A leucine set between an isoleucine and a proline marks a loop of the target, a polymerase/histidinol phosphatase N-terminal domain-containing protein from Eubacteriales. The binder is a helical, 94-residue miniprotein. Every structure and binding outcome here is predicted, and none has been measured.

Target sequence: MIKHLTADLHTHTDVSKHGYSTVYENIMAAKAAGLSYIGISNHGPAHEDGAPEGHFRNLRILPEIVEGIRVYRGAELNITDYNGSIDLSGDTMKDRLDYTIASFHDEVILPGTKEDHTRAYLNVAANPLVDIIGHSGTKCFTYDYERVIPEFGKYGKAVEINEATFHVRKESRENCMRIARLCAIHKVFVMVNSDAHFCKLVGVFPNALEMLEAINFPEELIVNGDGKRLETWLQRKKLQKEQGT

Starting binder, the first working design: MLKKRLRKIVKRILKYALKMYSGDGDEKDRKELRKLIKELIKEGEKISYDELAEILEEELEKVAYNEEERDRLRRFVKILKRRLKRHRKLRRRR

Predicted starting complex, target first:
Amino acid sequence: MIKHLTADLHTHTDVSKHGYSTVYENIMAAKAAGLSYIGISNHGPAHEDGAPEGHFRNLRILPEIVEGIRVYRGAELNITDYNGSIDLSGDTMKDRLDYTIASFHDEVILPGTKEDHTRAYLNVAANPLVDIIGHSGTKCFTYDYERVIPEFGKYGKAVEINEATFHVRKESRENCMRIARLCAIHKVFVMVNSDAHFCKLVGVFPNALEMLEAINFPEELIVNGDGKRLETWLQRKKLQKEQGT
Amino acid sequence: MLKKRLRKIVKRILKYALKMYSGDGDEKDRKELRKLIKELIKEGEKISYDELAEILEEELEKVAYNEEERDRLRRFVKILKRRLKRHRKLRRRR
Repeated sequence: MIKHLTADLHTHTDVSKHGYSTVYENIMAAKAAGLSYIGISNHGPAHEDGAPEGHFRNLRILPEIVEGIRVYRGAELNITDYNGSIDLSGDTMKDRLDYTIASFHDEVILPGTKEDHTRAYLNVAANPLVDIIGHSGTKCFTYDYERVIPEFGKYGKAVEINEATFHVRKESRENCMRIARLCAIHKVFVMVNSDAHFCKLVGVFPNALEMLEAINFPEELIVNGDGKRLETWLQRKKLQKEQGT
Repeated sequence: MLKKRLRKIVKRILKYALKMYSGDGDEKDRKELRKLIKELIKEGEKISYDELAEILEEELEKVAYNEEERDRLRRFVKILKRRLKRHRKLRRRR
């Protein structure tokens, strides 16, 4: 029985042009939602509404703790080709961010074939600068789940279960369930995130939690279900970036 | 004659793009789409950017059957316009 989550690492601020809240408003919403951790993860620069690289390099001015909430510096990076390229420099990702999400967006790249997406995700899986695989149940970016999800596990990635997917793209719900089942089978970490674009949505993931409960998803594989687990996982990803780059 | 040919190329490109957005596109479709885009870039240089952009918008409205397709094609046409504009800037530098 999944009771609650301690963190939300996929939130947007008004630095993304279609986000409507400040960093501080998102932090206070995390506090009101009973979270202990929040991540600020605006869109990368290849997205037309995204932030320039300078935004990500300057996130370091945020105190580590604000109003009792641990604040992580993040990015939702765009996959820009079918070789798995992403839209921030290695130095920014390694030296200025606590974590990264890599996502396909149809505003950035025309959807390809299943094999195109599969090749891109395999390369993203092997990229030590990527931590979280963003909303990969999106129908127009479908991939060979059975081939790729074990590779996410091999490289210690967390597969995102994204709440916004259940509201905006209902046809992707079945894909999300299949992905989550494969993560359970192969013991691959997942992370449940809101993808909030307004502060009142921070920490709100009822459909994602309902889906995980419906399939009896193992609680120990939910990275943000426990604060110690999240901190340990983030520390491992940091060491991996230092060794692999 | 040239604009009529460009409209045919654009119409085919947009139909392939919709097929890719739907998830029904295969490698053959992807290769054909790439070939058509290269042809559009080459042949499109023979008219102004504004004329080419107008053709893209006009054909978008003819190809889309509903609002979902129209939204998808708007996203695609934005991507294509940026690529066309970038290519023209590089050509002028030479």

## Variant 1

Problem: Is it true that swapping K to R at binder position 78 leaves binding unaffected?

Solution: Yes, predicted binding is essentially unaffected. On helix 4, either residue forms a salt bridge with the target's E48. Arginine adds some packing, but the charge pairing is the same. K78 stays.

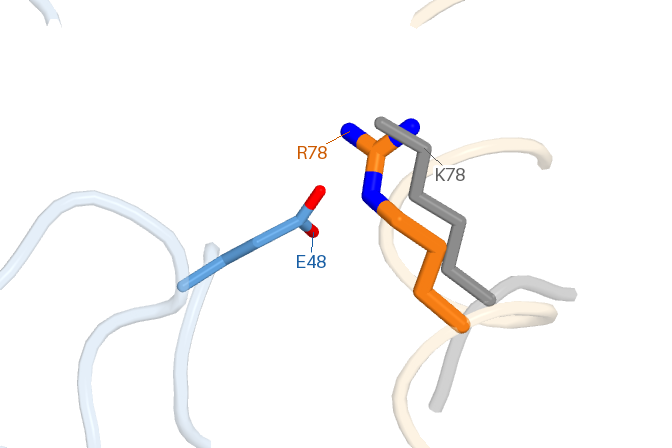
K to R at position 78 beside the target's E48, with the old side chain gray, the new one orange and target residues blue. Dashes in these pictures mark polar contacts in a single prediction; the text goes by what most predictions agree on, which may be fewer bonds.

## Variant 2

Problem: How does Y to R at position 21 change engagement with the target?

Solution: Predicted engagement weakens. Y21, on helix 1, rests against the target's D106, L110 and P111, while the variant cannot be placed reliably. A flexible, charged chain probably substitutes poorly for a ring on this largely nonpolar patch. Y21 stays.

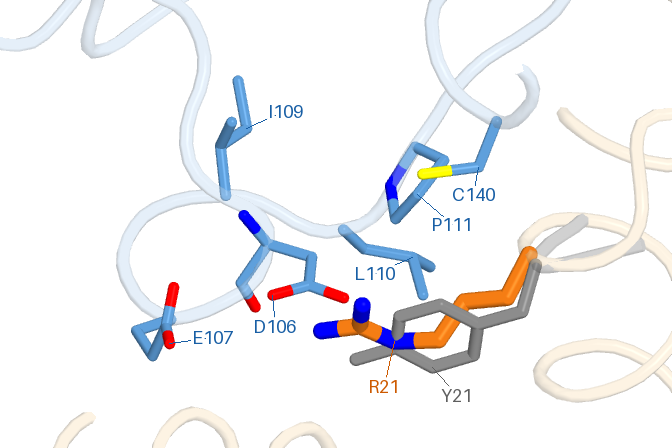
Y to R at position 21, overlaid on the earlier pose near target D106, L110 and P111.

## Variant 3

Problem: If Y to F at position 21 and I to F at position 79 are the only differences, does binding remain the same?

Solution: No, it is predicted to decrease, and the pose becomes uncertain. Position 21 loses its hydroxyl, while a ring replaces I79, which lies on helix 4 against the target's E107 and I109. Either swap could be responsible, and neither is kept.

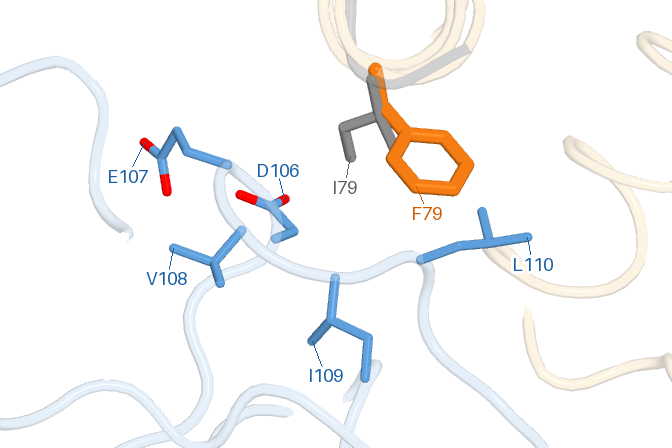
I to F at position 79, overlaid on the earlier pose near target E107 and I109.

## Variant 4

Problem: Compare the working design with a variant carrying A to Y at position 17 and R to Y at position 30. Which binds more tightly?

Solution: The working design is predicted to, and the variant has no dependable pose. A17, on helix 1, only grazes the target's L110, while R30, on helix 2, forms a salt bridge with its D116. Added bulk or lost charge could explain the drop. Both swaps are discarded.

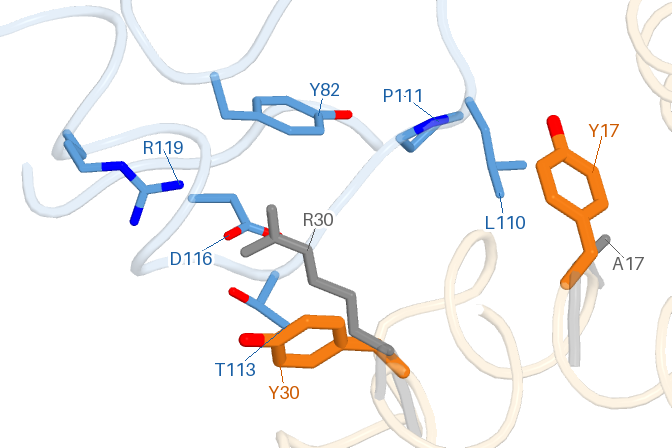
A to Y at position 17 and R to Y at position 30, overlaid on the earlier pose near target L110 and D116.

## Variant 5

Problem: Does A to Y at position 17 alone make the binder less effective?

Solution: Yes, predicted binding falls, again without a reliable pose. This swap is harmful by itself, perhaps because a ring has no room beside the target's L110. The effect of tyrosine at 30 remains unknown. A17 stays.

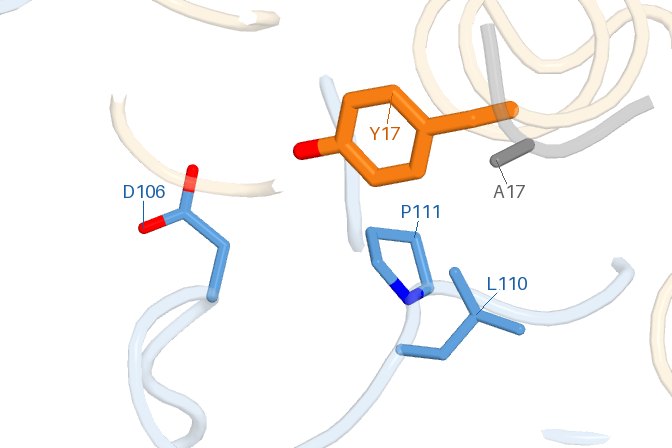
A to Y at position 17 near target D106, L110 and P111.

## Variant 6

Problem: Is it true that E to D at position 27 leaves binding unaffected?

Solution: Yes, the prediction is about the same. E27, on helix 2, sits near the target's like-charged D116. The shorter aspartate touches the target's T113 and hydrogen-bonds to its K114 backbone, and binder R82 gains a salt bridge with target E48. These contacts bring no clear gain, so E27 stays.

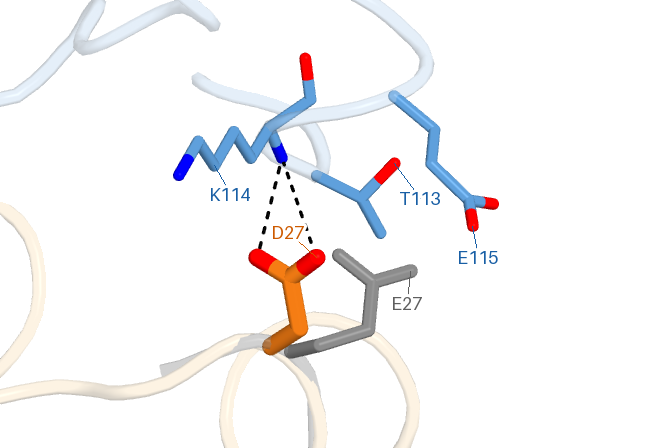
E to D at position 27 near target T113 and K114, with the old binder overlaid on the new pose.

## Variant 7

Problem: How does F to A at position 76 change engagement?

Solution: Predicted engagement strengthens. F76, on helix 4, presses on the target's L110, which alanine hardly reaches. However, binder I79 now meets L110 and binder M20 meets the target's P111. Removing the ring seems to let the loop settle against these neighbors. This variant becomes the working design.

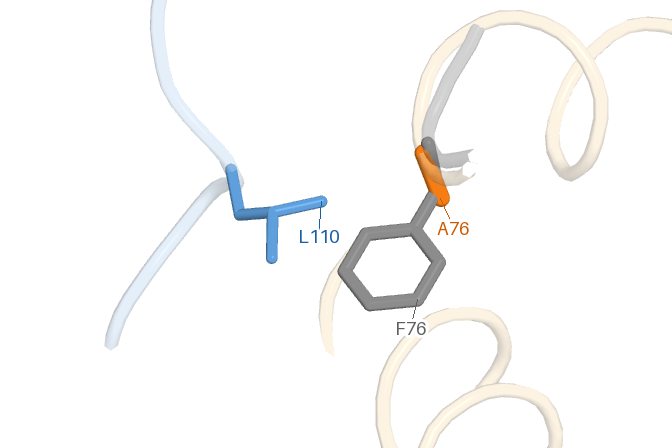
F to A at position 76 beside target L110.

## Variant 8

Problem: If M to L at position 20 is the only difference, does binding remain the same?

Solution: No, it is predicted to increase greatly. On helix 1, methionine touches the target's P111 and G112, and leucine keeps only P111. The pose shifts: binder G23 hydrogen-bonds through its backbone to target K139, and binder E27 to the backbone of target K114, while R30 loses its salt bridge with target D116. The shorter, branched side chain may permit better seating overall. L20 is carried forward.

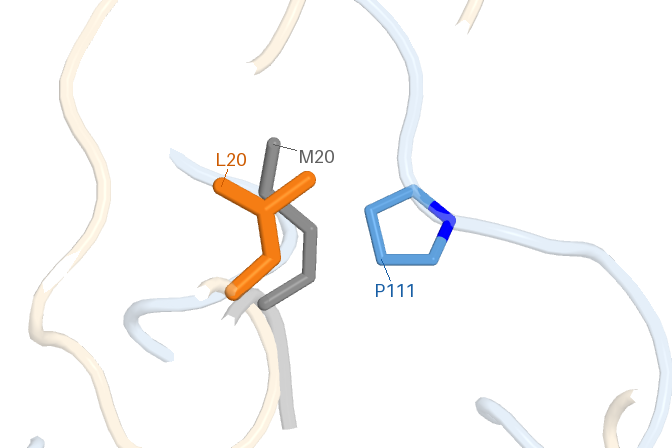
M to L at position 20 beside target P111, with the old binder overlaid on the new pose.

## Variant 9

Problem: Which binds more tightly, the working design or a variant with R to N at position 30 and R to T at position 72?

Solution: The prediction favors the working design. R30 now hydrogen-bonds to the target backbone at G112, K139 and C140. Asparagine still touches target G112 and T113 but loses those bonds, presumably for lack of reach. Neither residue at 72, on helix 4, contacts the target steadily. That points toward position 30, although the swaps are not separated. Neither is kept.

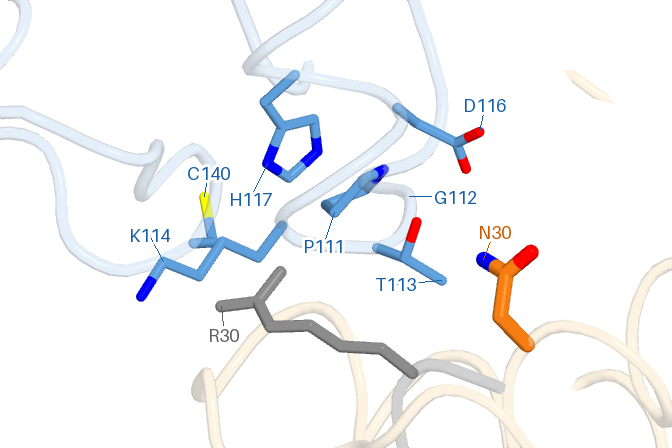
R to N at position 30 near target G112, T113 and C140.

## Variant 10

Problem: Does R to F at position 72 make the binder less effective?

Solution: No, it is predicted to be about equally effective. Unlike arginine, the ring lies against the target's D106 and P111. But the pose shifts, and binder L20 loses target P111, Y21 loses target D106, and G23 loses its hydrogen bond. Gains and losses may cancel. The working design stands.

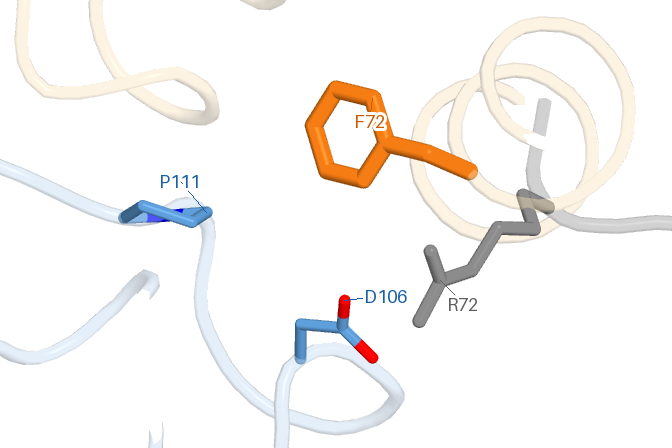
R to F at position 72 beside target D106 and P111.

## Variant 11

Problem: Is it true that R to F at position 34 leaves binding unaffected?

Solution: No, predicted binding drops sharply. R34, on helix 2, forms a salt bridge with the target's D116. Phenylalanine cannot, and meets the target's Y82 instead. In the shifted pose, binder R30 takes over D116, but the hydrogen bonds from G23 and E27 disappear. The charge at 34 probably helps anchor this arrangement. R34 stays.

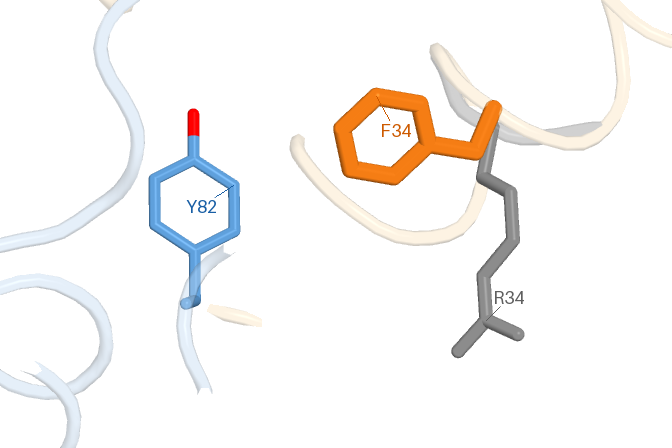
R to F at position 34 beside target Y82, with the old binder overlaid on the new pose.

## Variant 12

Problem: How do L to R at position 33 and K to R at position 78 together change engagement?

Solution: Predicted engagement strengthens. L33, on helix 2, just brushes the target's P111. Arginine lays its long chain against the target's L110 and hydrogen-bonds to its Y82 and P111 backbone. R78 only skims target E48, where lysine made a salt bridge. The pose shifts, bringing binder L20 onto target G112 and Y21 onto target C140. R33 is the likelier contributor, though it is not tested alone. Both swaps are carried forward.

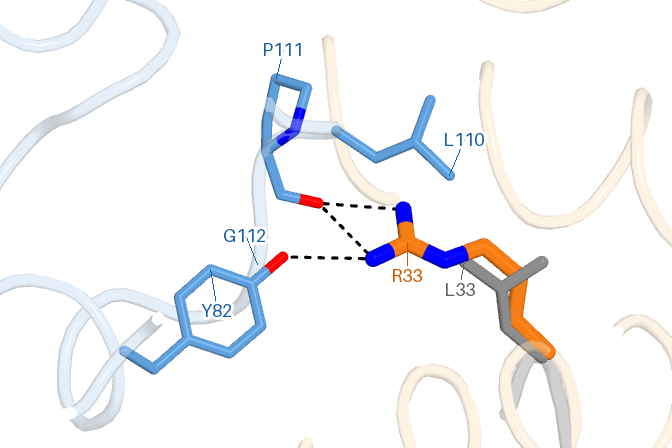
L to R at position 33 near target Y82, L110 and P111, with the old binder overlaid on the new pose.

## Variant 13

Problem: If R to F at position 72 is the only difference from this working design, does binding remain the same?

Solution: No, it is predicted to increase. The ring again covers the target's D106 and P111, although binder Y21 loses D106 and R75 loses a salt bridge with target E107. Unlike in variant 10, the pose holds, suggesting that the binder already sits where the ring fits. F72 joins the working design.

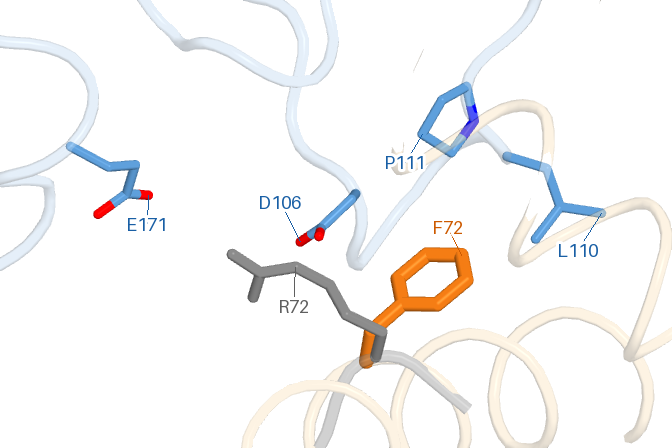
R to F at position 72 near target D106, L110 and P111.

## Variant 14

Problem: Which binds more tightly, the working design or a variant with I to F at position 41?

Solution: Neither; their predictions look equivalent. At this helix 2 position, neither residue has lasting contact with the target, so the ring has nothing there to grip. I41 stays.

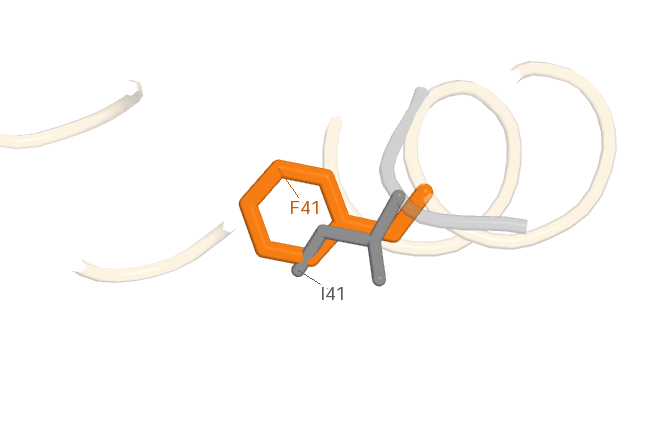
I to F at position 41, with no target residue close enough to draw.

## Variant 15

Problem: Does N to T at position 66 make the binder less effective?

Solution: No, predicted binding is much the same. One small polar residue replaces another in a binder loop, and neither engages the target steadily. N66 stays.

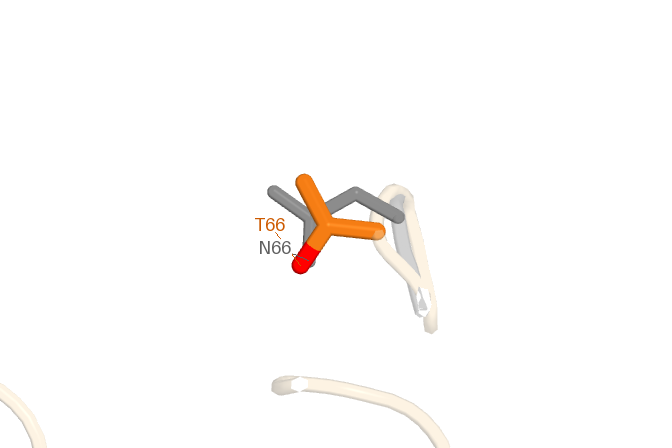
N to T at position 66, with no target residue near enough to show.

## Variant 16

Problem: Is it true that K to E at position 38 leaves binding unaffected?

Solution: Yes, essentially so in the prediction. The charge reverses on helix 2, but neither side chain has a stable target partner, which likely explains the indifference. K38 stays.

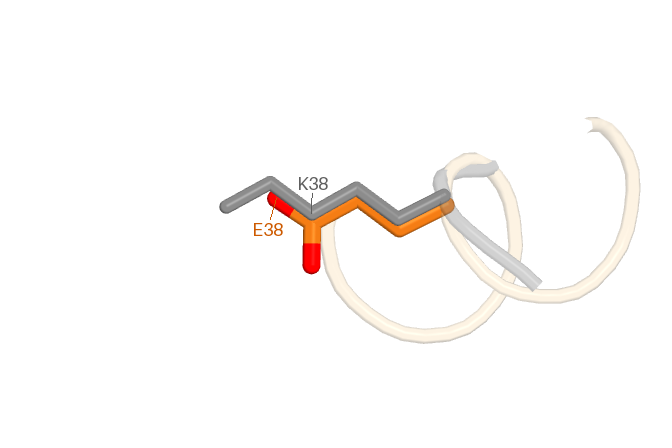
K to E at position 38, with no target residue in drawing range.

## What the target wants

The best design is variant 13, carrying L20, R33, F72, A76 and R78. It is predicted to bind far better than the start, with a confidently modelled interface.

Final binder: MLKKRLRKIVKRILKYALKLYSGDGDEKDRKERRKLIKELIKEGEKISYDELAEILEEELEKVAYNEEERDFLRRAVRILKRRLKRHRKLRRRR

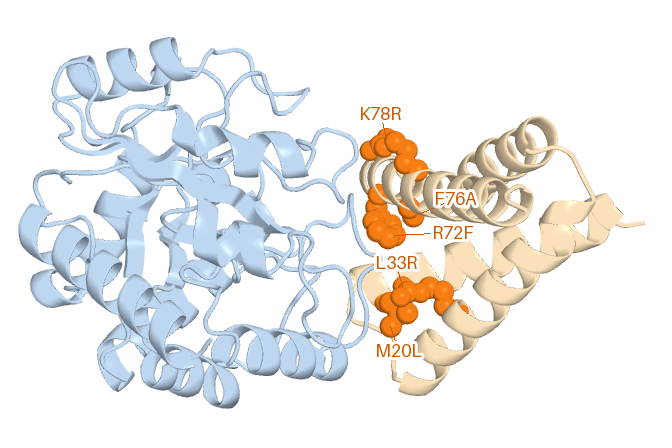
The final complex, with the target pale blue, the binder pale orange and side chains that differ from the start as orange spheres.

The predictions favor nonpolar packing along the target loop from D106 to T113: leucine at binder position 20 against G112 and T113, tyrosine at 21 against P111 and C140, and isoleucine at 79 along E107 to L110. Phenylalanine at 72 helps against D106 and P111 once R33 and R78 are present. Positions 17 and 76, beside the target's L110, fare better with alanine than with the rings tried.

Around this patch, the predictions favor long, positive side chains. Binder R33 hydrogen-bonds to target Y82 and the P111 backbone, R30 pairs with target D116 despite the nearby R119, and R75 pairs with target D106. Binder R78 and R82 both reach target E48 in the final model, though lysine at 78 does about as well in the starting design.

The predictions argue against arginine at 21 and phenylalanine at 34, even though R34 is not among the final contacts. The swaps tried at 38, 41 and 66, which lack steady target contact, make little difference.